The target is a type II toxin-antitoxin system RelE/ParE family toxin from Rhodobacterales.

Target sequence: MKVLLTATAEECLRAIWNHDRHYSETLADGFQRDIDRFMRDMIGDNPEIGHVWHAPRGIRRLIFRKRHNIFYVVRDGSAWILFIFDGRMDINQQIAEAGLDVETLIGRPDV

Starting minibinder: DELAEKIYRIAKRAGIRSPKEMARVYRAILAVFERVLKEIEGAESEEAKKALEEMIRALNEVLFRQWEEDRQ

Computed backbone of the complex, before any changes:
């Protein structure tokens, strides 16, 4: 199954990269490669792998490297990565600010 | 951390060594665990939510460890 990043998920990854590169660009780049490969391997091969975090919207949660919460939905035969949050962040606050309108997050018109 | 290590060792002894196999085990365990927590009245309790979170984190740690080992 194809794994696609929403613009919001790309922003999450960019923010992580910007923070990490302050300490080491090599480690920041390595993290980006590792999490991308992890999502494609685990979610791409097992779309139902993540625990159902929000049942009404079908949002699933998978954790990378103990701390990074990957939130995704399966829509139109693809797995759409919605958010990637560090486990030390207030996930409820972050999602409240970003919203849970899946159709808007994945770029569907009219929603 | 200690829970994740125990799960990892049990999975290894049972022959569950690939990320694909562990993914199936993960889904099965969480489905049963969530169902049981709902049935014991208090699934909305802080204790039940914490227990579910600990299981999720432990199982994800095992998944990540097996994925990392599979990559070499």
């Amino acid at each position: 199954m194809k794994v696609l990043l929403t613009a919001t998920a790309e922003e999450c990854l960019r923010a992580i990269w910007n923070h990490d590169r302050h300490y080491s660009e090599t480690l920041a780049d390595g993290f980006q490669r590792d999490i991308d490969r992890f999502m494609r391997d685990m979610i791409g091969d097992n779309p139902e792998i993540g625990h159902v975090w929000h049942a009404p919207r079908g949002i699933r949660r998978l954790i990378f490297r103990k701390r990074h919460n990957i939130f995704y939905v399966v829509r139109d035969g693809s797995a759409w990565i919605l958010f990637i949050f560090d486990g030390r962040m207030d996930i409820n606050q972050q999602i409240a600010e970003a919203g849970l309108d899946v159709e808007t997050l994945i770029g569907r018109p009219d929603v | 951390d200690e829970l994740a290590e125990k799960i990892y060792r049990i999975a290894k002894r049972a022959g569950i060594r690939s990320p694909k196999e562990m993914a199936r085990v993960y889904r099965a365990i969480l489905a049963v665990f969530e169902r049981v927590l709902k049935e014991i009245e208090g699934a909305e309790s802080e204790e039940a939510k914490k227990a579910l979170e600990e299981m999720i984190r432990a199982l994800n740690e095992v998944l990540f460890r097996q994925w990392e080992e599979d990559r070499q």

All structures and outcomes here were computed, and none was measured in an experiment.

## Mutant 1: Y26K + A43P + N60D

In the starting design, the first incumbent, Y26 on helix 2 rested against target I49, and loop residue A43 had no regular partner. N60 on helix 3 lay against target I63 and hydrogen-bonded to its backbone.

Under these swaps, predicted affinity fell sharply. No reliable binding arrangement emerged, so the loss could not be traced to any one swap.

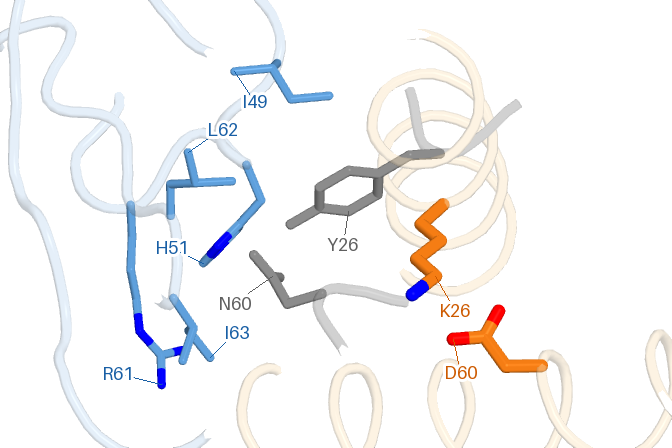
Y26K and N60D overlaid on the incumbent's pose near target I49, H51 and I63, with old side chains gray, new ones orange and target residues blue. The close-ups each come from a single predicted structure, whose polar contacts are dashed; the text counts only contacts that most of the models share.

## Mutant 2: I56V + E61D

Both swaps shortened a side chain on helix 3. I56 had touched target H51, and E61 had formed a salt bridge with target K66.

The computed change in binding was a large decrease, and the binder's placement became uncertain. Each swap preserved the chemistry but removed a carbon, so reach may matter at one or both sites.

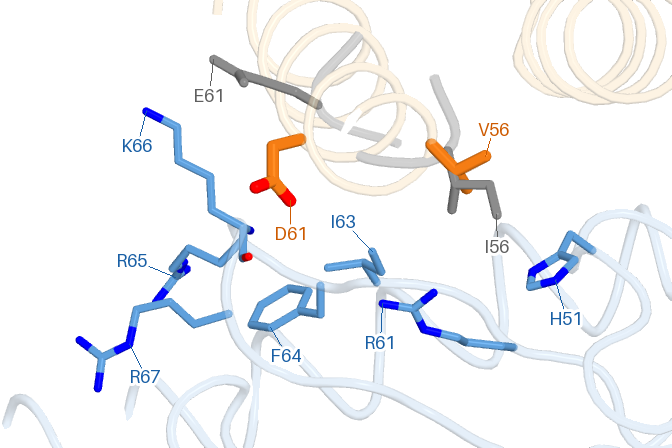
I56V and E61D overlaid on the incumbent's pose near target H51 and K66.

## Mutant 3: Y26F + E53K + F64D

Y26 had touched target I49, and E53 on helix 3 had paired with target R61. Binder F64, farther along that helix, had nestled against target F38, F64 and R65.

According to the prediction, this mutant bound far worse than the incumbent, with no dependable pose. A lysine facing an arginine and an aspartate facing aromatic rings were both plausible causes.

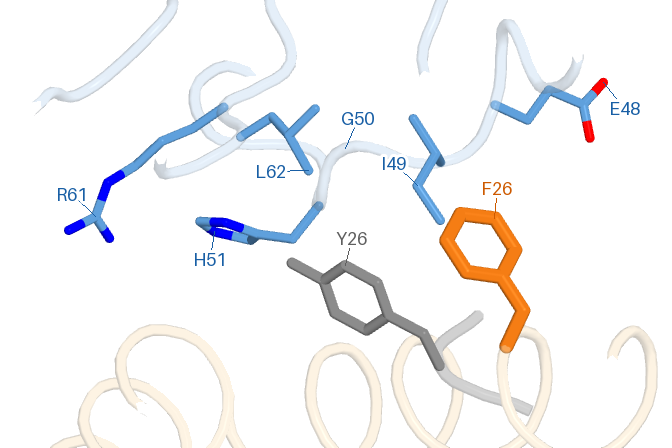
Y26F overlaid on the incumbent's pose near target I49, H51 and L62.

## Mutant 4: F64V

This swap put a small, branched side chain in place of the binder ring that met target F38, F64 and R65.

Modelled recognition of the target was better, and F64V became the incumbent. Valine kept all three partners, while binder W67 gained contact with target F64 and binder E68 formed a salt bridge with target R65. The smaller hydrophobic group probably let its neighbors settle closer.

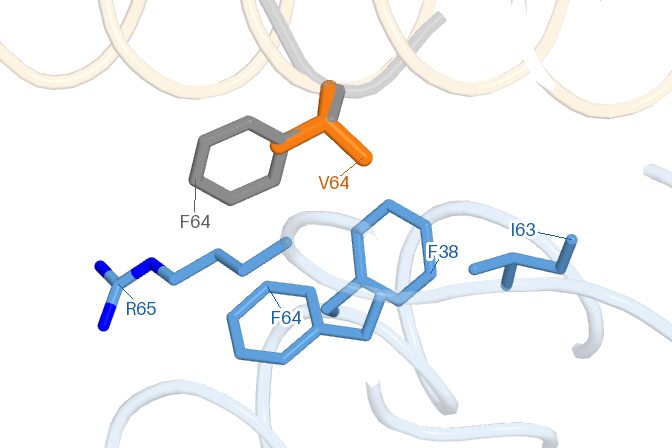
F64V beside target F38, F64 and R65.

## Mutant 5: Y26L + N60R

In the new incumbent, Y26 touched target I49 and L62, and N60 still held the backbone of target I63.

The mutant was expected to bind much more weakly than the incumbent, and it could not be placed with confidence. Arginine may have been too long for a site so near the target backbone, although Y26L could also have contributed.

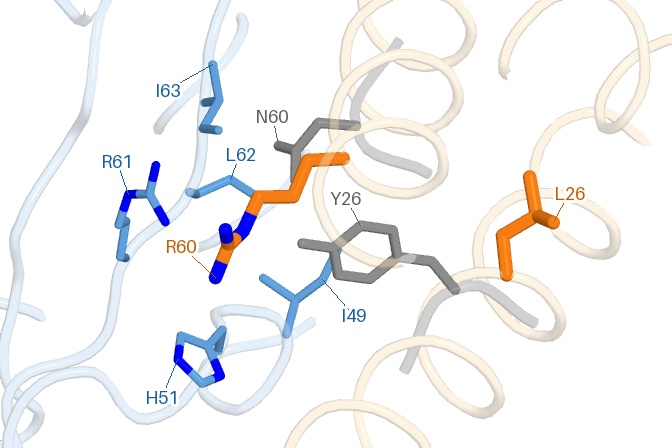
N60R and Y26L overlaid on the incumbent's pose near target I49, R61 and I63.

## Mutant 6: R27K + E53I

R27 on helix 2 had touched target I49 and hydrogen-bonded to the backbone of target E48, I49 and G50, with the like charge of target R60 nearby. E53 had paired with target R61.

With this pair, predicted affinity dropped steeply. The binder took a different pose, in which K27 had no stable partner and I53 met target N46 and I49. Losing polar anchors on two helices may have let it move.

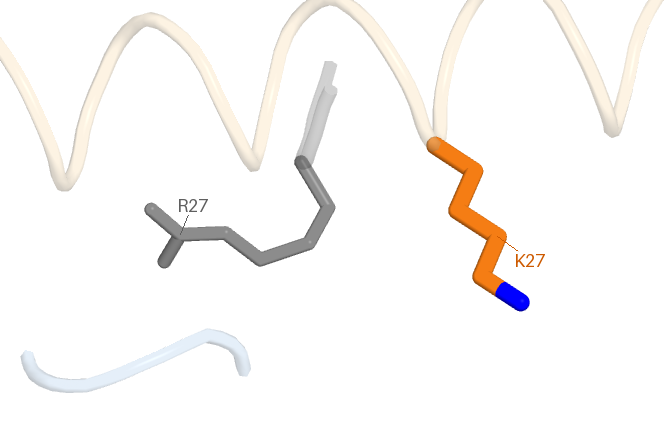
R27K with the old binder overlaid on the new pose and no target residue in drawing range.

## Mutant 7: Y26K + L52F

Y26 had leaned on target I49 and L62, while L52 on helix 3 had made no lasting contact.

The calculation showed essentially no change in binding, and the incumbent stayed. K26 hydrogen-bonded to the backbone of target I49, F52 grazed target H51, and binder R27 formed a salt bridge with target E48. These gains may have offset the loss of the tyrosine ring.

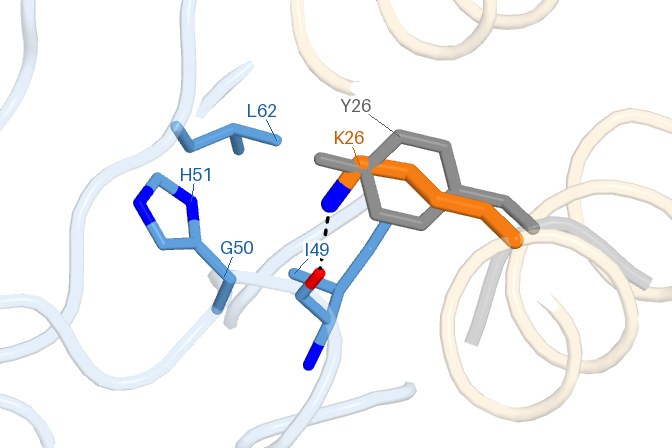
Y26K beside target I49, G50 and L62.

## Mutant 8: R27N + L52F + N60D

R27 had gripped the backbone of the target's E48–G50 loop, L52 had lacked a partner, and N60 had bonded to the backbone of target I63.

This mutant was predicted to bind about as well as the incumbent and was not kept. N27 retained the bond to target E48, F52 met target H51, and D60 preserved the backbone bond while adding target L62. Binder L30 lost target H51, and binder R57 lost its bond to the backbone of target K66, so gains and losses perhaps cancelled.

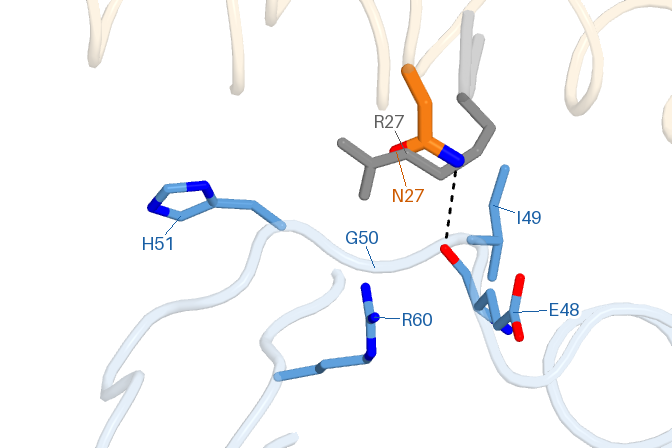
R27N beside target E48, I49 and G50.

## Mutant 9: R57M

R57 on helix 3 had lain across target I63 and bonded to the backbone of target K66, close to the positive charge of target R61.

Recognition remained intact in the model, without improving. M57 simply rested against target K66. Relief from charge repulsion may have compensated for the lost contacts.

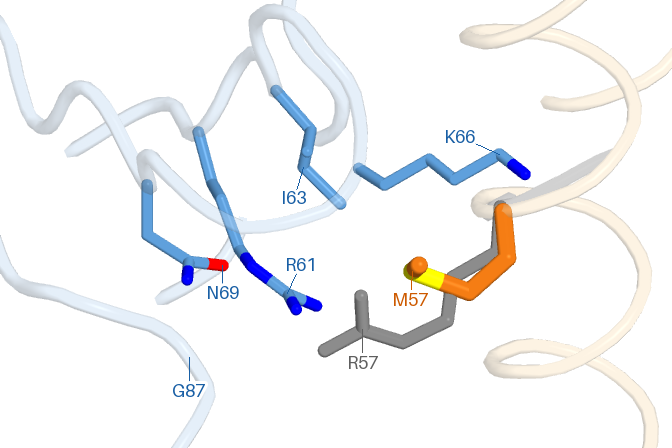
R57M near target R61, I63 and K66.

## Mutant 10: R57Y

Here an aromatic ring replaced the same arginine, which had contacted target I63 and K66.

Binding was expected to be on par with the incumbent, so R57 stayed. Y57 touched both residues and hydrogen-bonded to target N69, and binder W67 gained target M42. The position seemed to accept varied large side chains without rewarding the extra contacts.

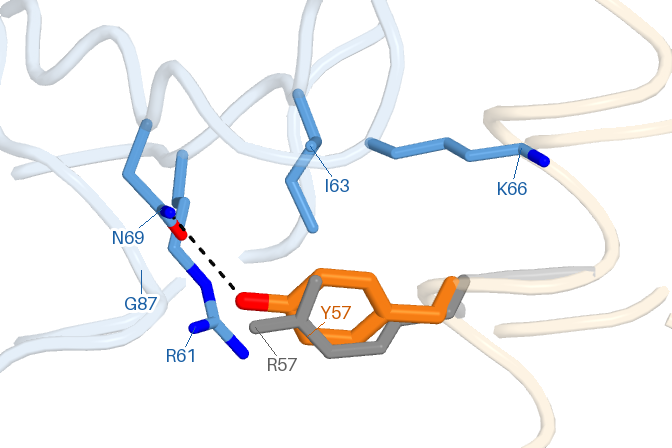
R57Y near target I63, K66 and N69.

## Mutant 11: L30Q + L52I + E61Q

L30 on helix 2 had touched target H51, L52 had no consistent contact, and E61 had paired with target K66.

Under these swaps, computed affinity went down greatly. The pose shifted, none of the new residues held on to the target, and binder W67 lost its packing against target D41. As in mutant 2, a large loss accompanied a change to E61, which suggested, without proving, that its salt bridge mattered.

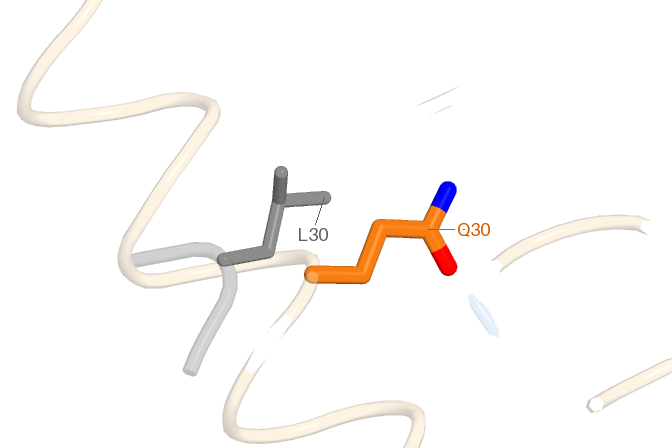
L30Q with the old binder overlaid on the new pose and no target residue in drawing range.

## Mutant 12: E34Q + L63I

E34 on helix 2 had only brushed target H51 and V52. L63 on helix 3 had sat against target M42 and I49.

The predicted change in binding was negligible, and neither swap was retained. Q34 had no regular partner, while binder I63 kept both of leucine's and added target F38. Binder W67 gained target M42, but Y26 lost target I49. This hydrophobic patch apparently accepted either isomer.

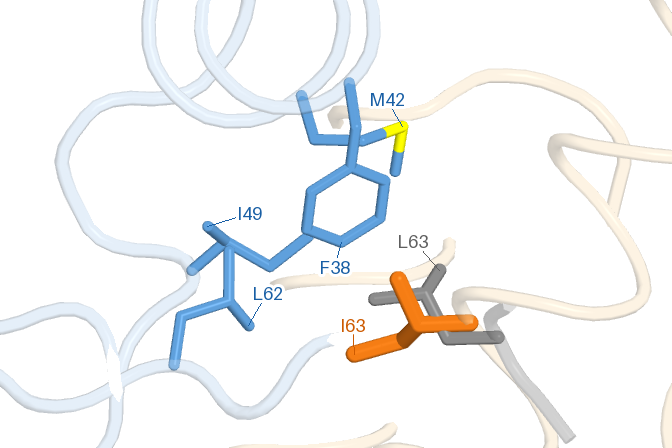
L63I beside target F38, M42 and I49.

## Mutant 13: R27H

Histidine replaced the arginine that had bonded to the backbone of target E48, I49 and G50.

According to the prediction, the mutant bound much like the incumbent, which remained. H27 kept only the bond to target E48. Arginine's other bonds may have been worth little, or been offset by repulsion from target R60.

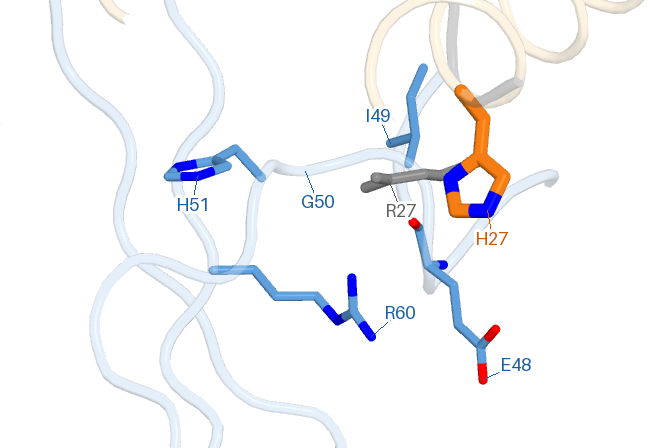
R27H near target E48, G50 and R60.

## Mutant 14: E68K

This swap reversed the charge of E68, which had formed a salt bridge with target R65 near the end of helix 3.

Modelled recognition was far poorer. The binder shifted and K68 landed on target M42. Binder R27 picked up target H51 and binder E34 reached target W53, but Y26 lost target I49, I56 lost target H51, and R57 lost its backbone bond. Turning attraction to target R65 into repulsion probably displaced the whole interface.

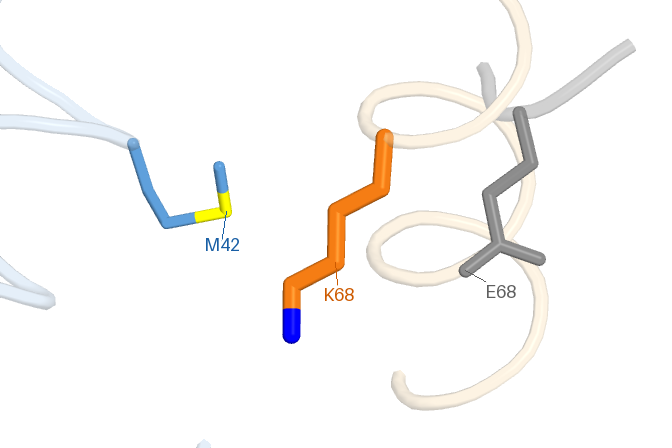
E68K beside target M42, with the old binder overlaid on the new pose.

## Mutant 15: N60L + V64Y + W67V

N60 had bonded to the backbone of target I63, and V64 had met target F38, F64 and R65. W67 had spread across target D34, R37, F38, D41 and F64, hydrogen-bonding to D41.

Much weaker binding was expected, and no trustworthy pose was found. Leucine's side chain cannot hydrogen-bond, tyrosine restored bulk at position 64, and valine could cover little of tryptophan's surface. Any of these could have contributed.

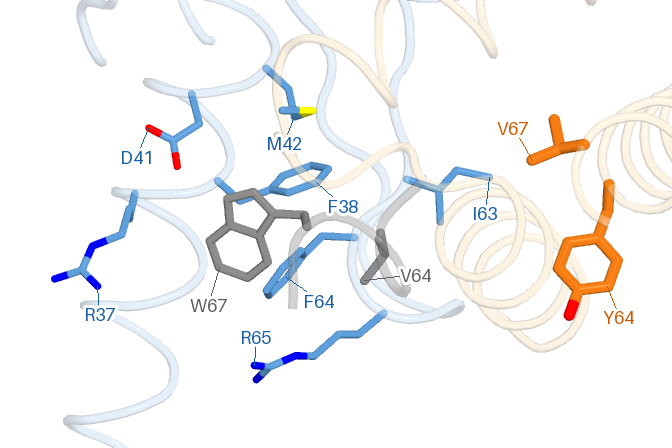
W67V and V64Y overlaid on the incumbent's pose near target F38, D41, F64 and R65.

## Mutant 16: P19A + L63E

P19 on helix 2 had lightly touched target M42, and L63 had covered target M42 and I49.

With these swaps, predicted affinity plunged, leaving the binder without a well-defined position. Forcing a charge into a hydrophobic patch was the likelier cause, though losing the proline may also have mattered.

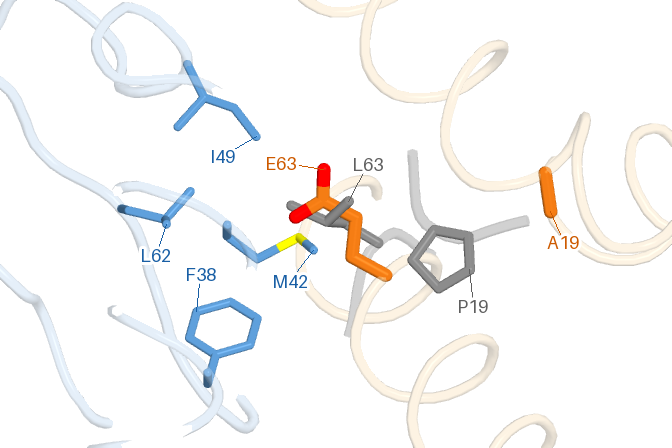
L63E and P19A overlaid on the incumbent's pose near target F38, M42 and I49.

## Mutant 17: R27N + E46P + N60D

R27 had held the backbone of the target's E48–G50 loop, and N60 that of target I63. E46, early in helix 3, had no steady partner.

The computed change in binding was an increase, and all three swaps entered the incumbent. N27 bonded to the backbone of target E48, D60 kept asparagine's contacts, and P46 stayed off the target.

Mutant 8 had carried L52F in place of E46P and merely tied. Proline may have steadied the start of the helix, or F52 may have masked a benefit. The contacts did not settle the question.

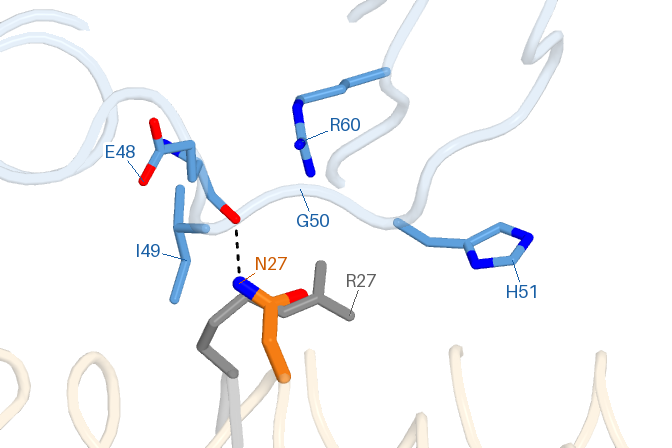
R27N near target E48, G50 and R60.

## Mutant 18: L30M + R57E + L63M

In the updated incumbent, L30 grazed target H51, R57 lay on target I63 near target R61, and L63 covered target M42 and I49.

The mutant was predicted to bind worse and was dropped. M30 lost contact, E57 barely reached target I63, and M63 kept leucine's partners. Binder Y26 gained target G50, and binder E34 and L52 reached target H51, but E61 lost its salt bridge with target K66. That loss may have outweighed the gains.

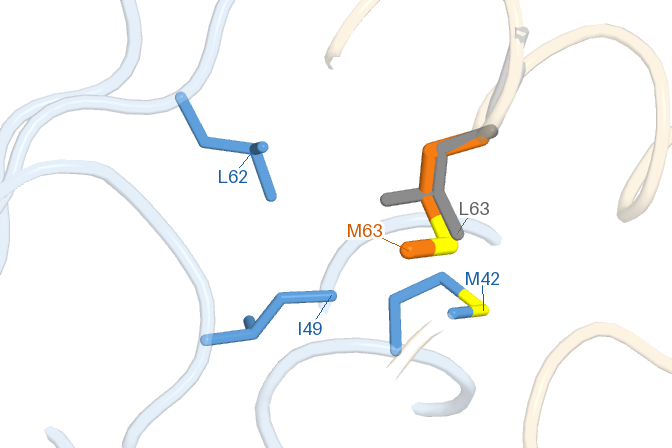
L63M beside target M42, I49 and L62.

## Mutant 19: Y26K + E39R

Y26 had rested on target I49, while E39 on helix 2 had made no persistent contact.

Recognition was better in the model, and this mutant became the incumbent. K26 hydrogen-bonded to the backbone of target I49, and R39 had no partner. The same bond had appeared in mutant 7 without a net gain, so the benefit may have depended on E39R or on the other differences between the two mutants.

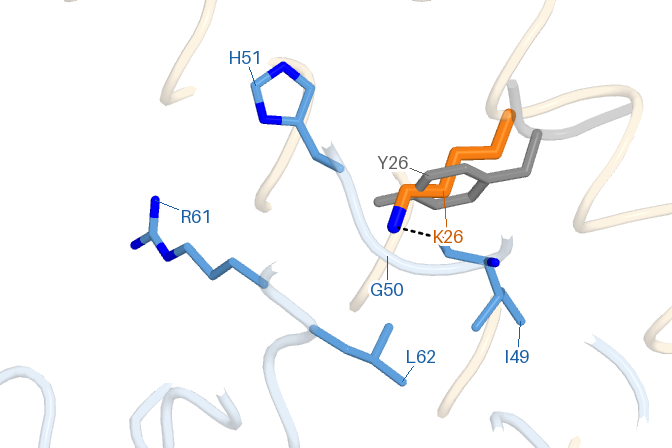
Y26K beside target I49, G50 and L62.

## What the target wants

The best design was mutant 19, carrying Y26K + R27N + E39R + E46P + N60D + F64V. It was predicted to bind far better than the starting design, with a confidently modelled interface.

Final sequence: DELAEKIYRIAKRAGIRSPKEMARVKNAILAVFERVLKRIEGAESPEAKKALEEMIRALDEVLVRQWEEDRQ

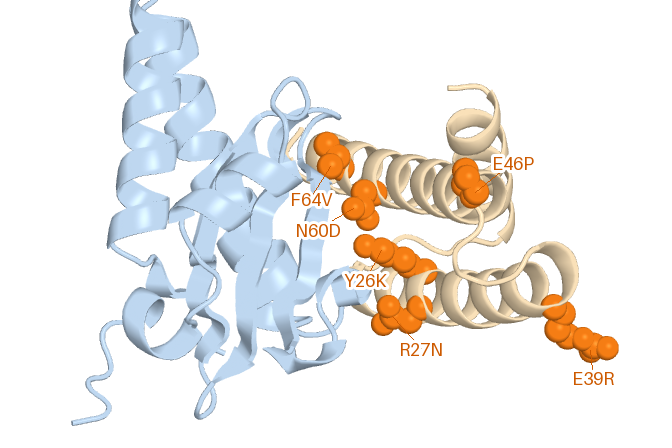
The final complex, with the target pale blue, the binder pale orange and the side chains that differ from the start as orange spheres.

The predictions favored a hydrophobic center on binder helix 3. This meant leucine or isoleucine at 63 against target M42 and I49, and tryptophan at 67 across the target's D34–M42 helix. At 64, against target F38 and F64, valine was preferred to phenylalanine, the only improvement isolated to a single swap.

Around that center, they favored glutamates at binder 53, 61 and 68, facing target R61, K66 and R65, although only 68 was tested alone. Short polar residues, aspartate or asparagine, suited position 60 beside the backbone of target I63. On helix 2, hydrogen-bond donors at 26 and 27 suited the backbone of target I49 and E48. Binder L30 and I56 stayed against target H51, while position 57 accepted arginine, methionine or tyrosine.

The clearest thing to avoid was a positive charge at binder 68. Mutants with several swaps also argued, less firmly, against acids at 63 or 64, leucine or arginine at 60, a small residue at 67, and disturbing the glutamates at 53 and 61.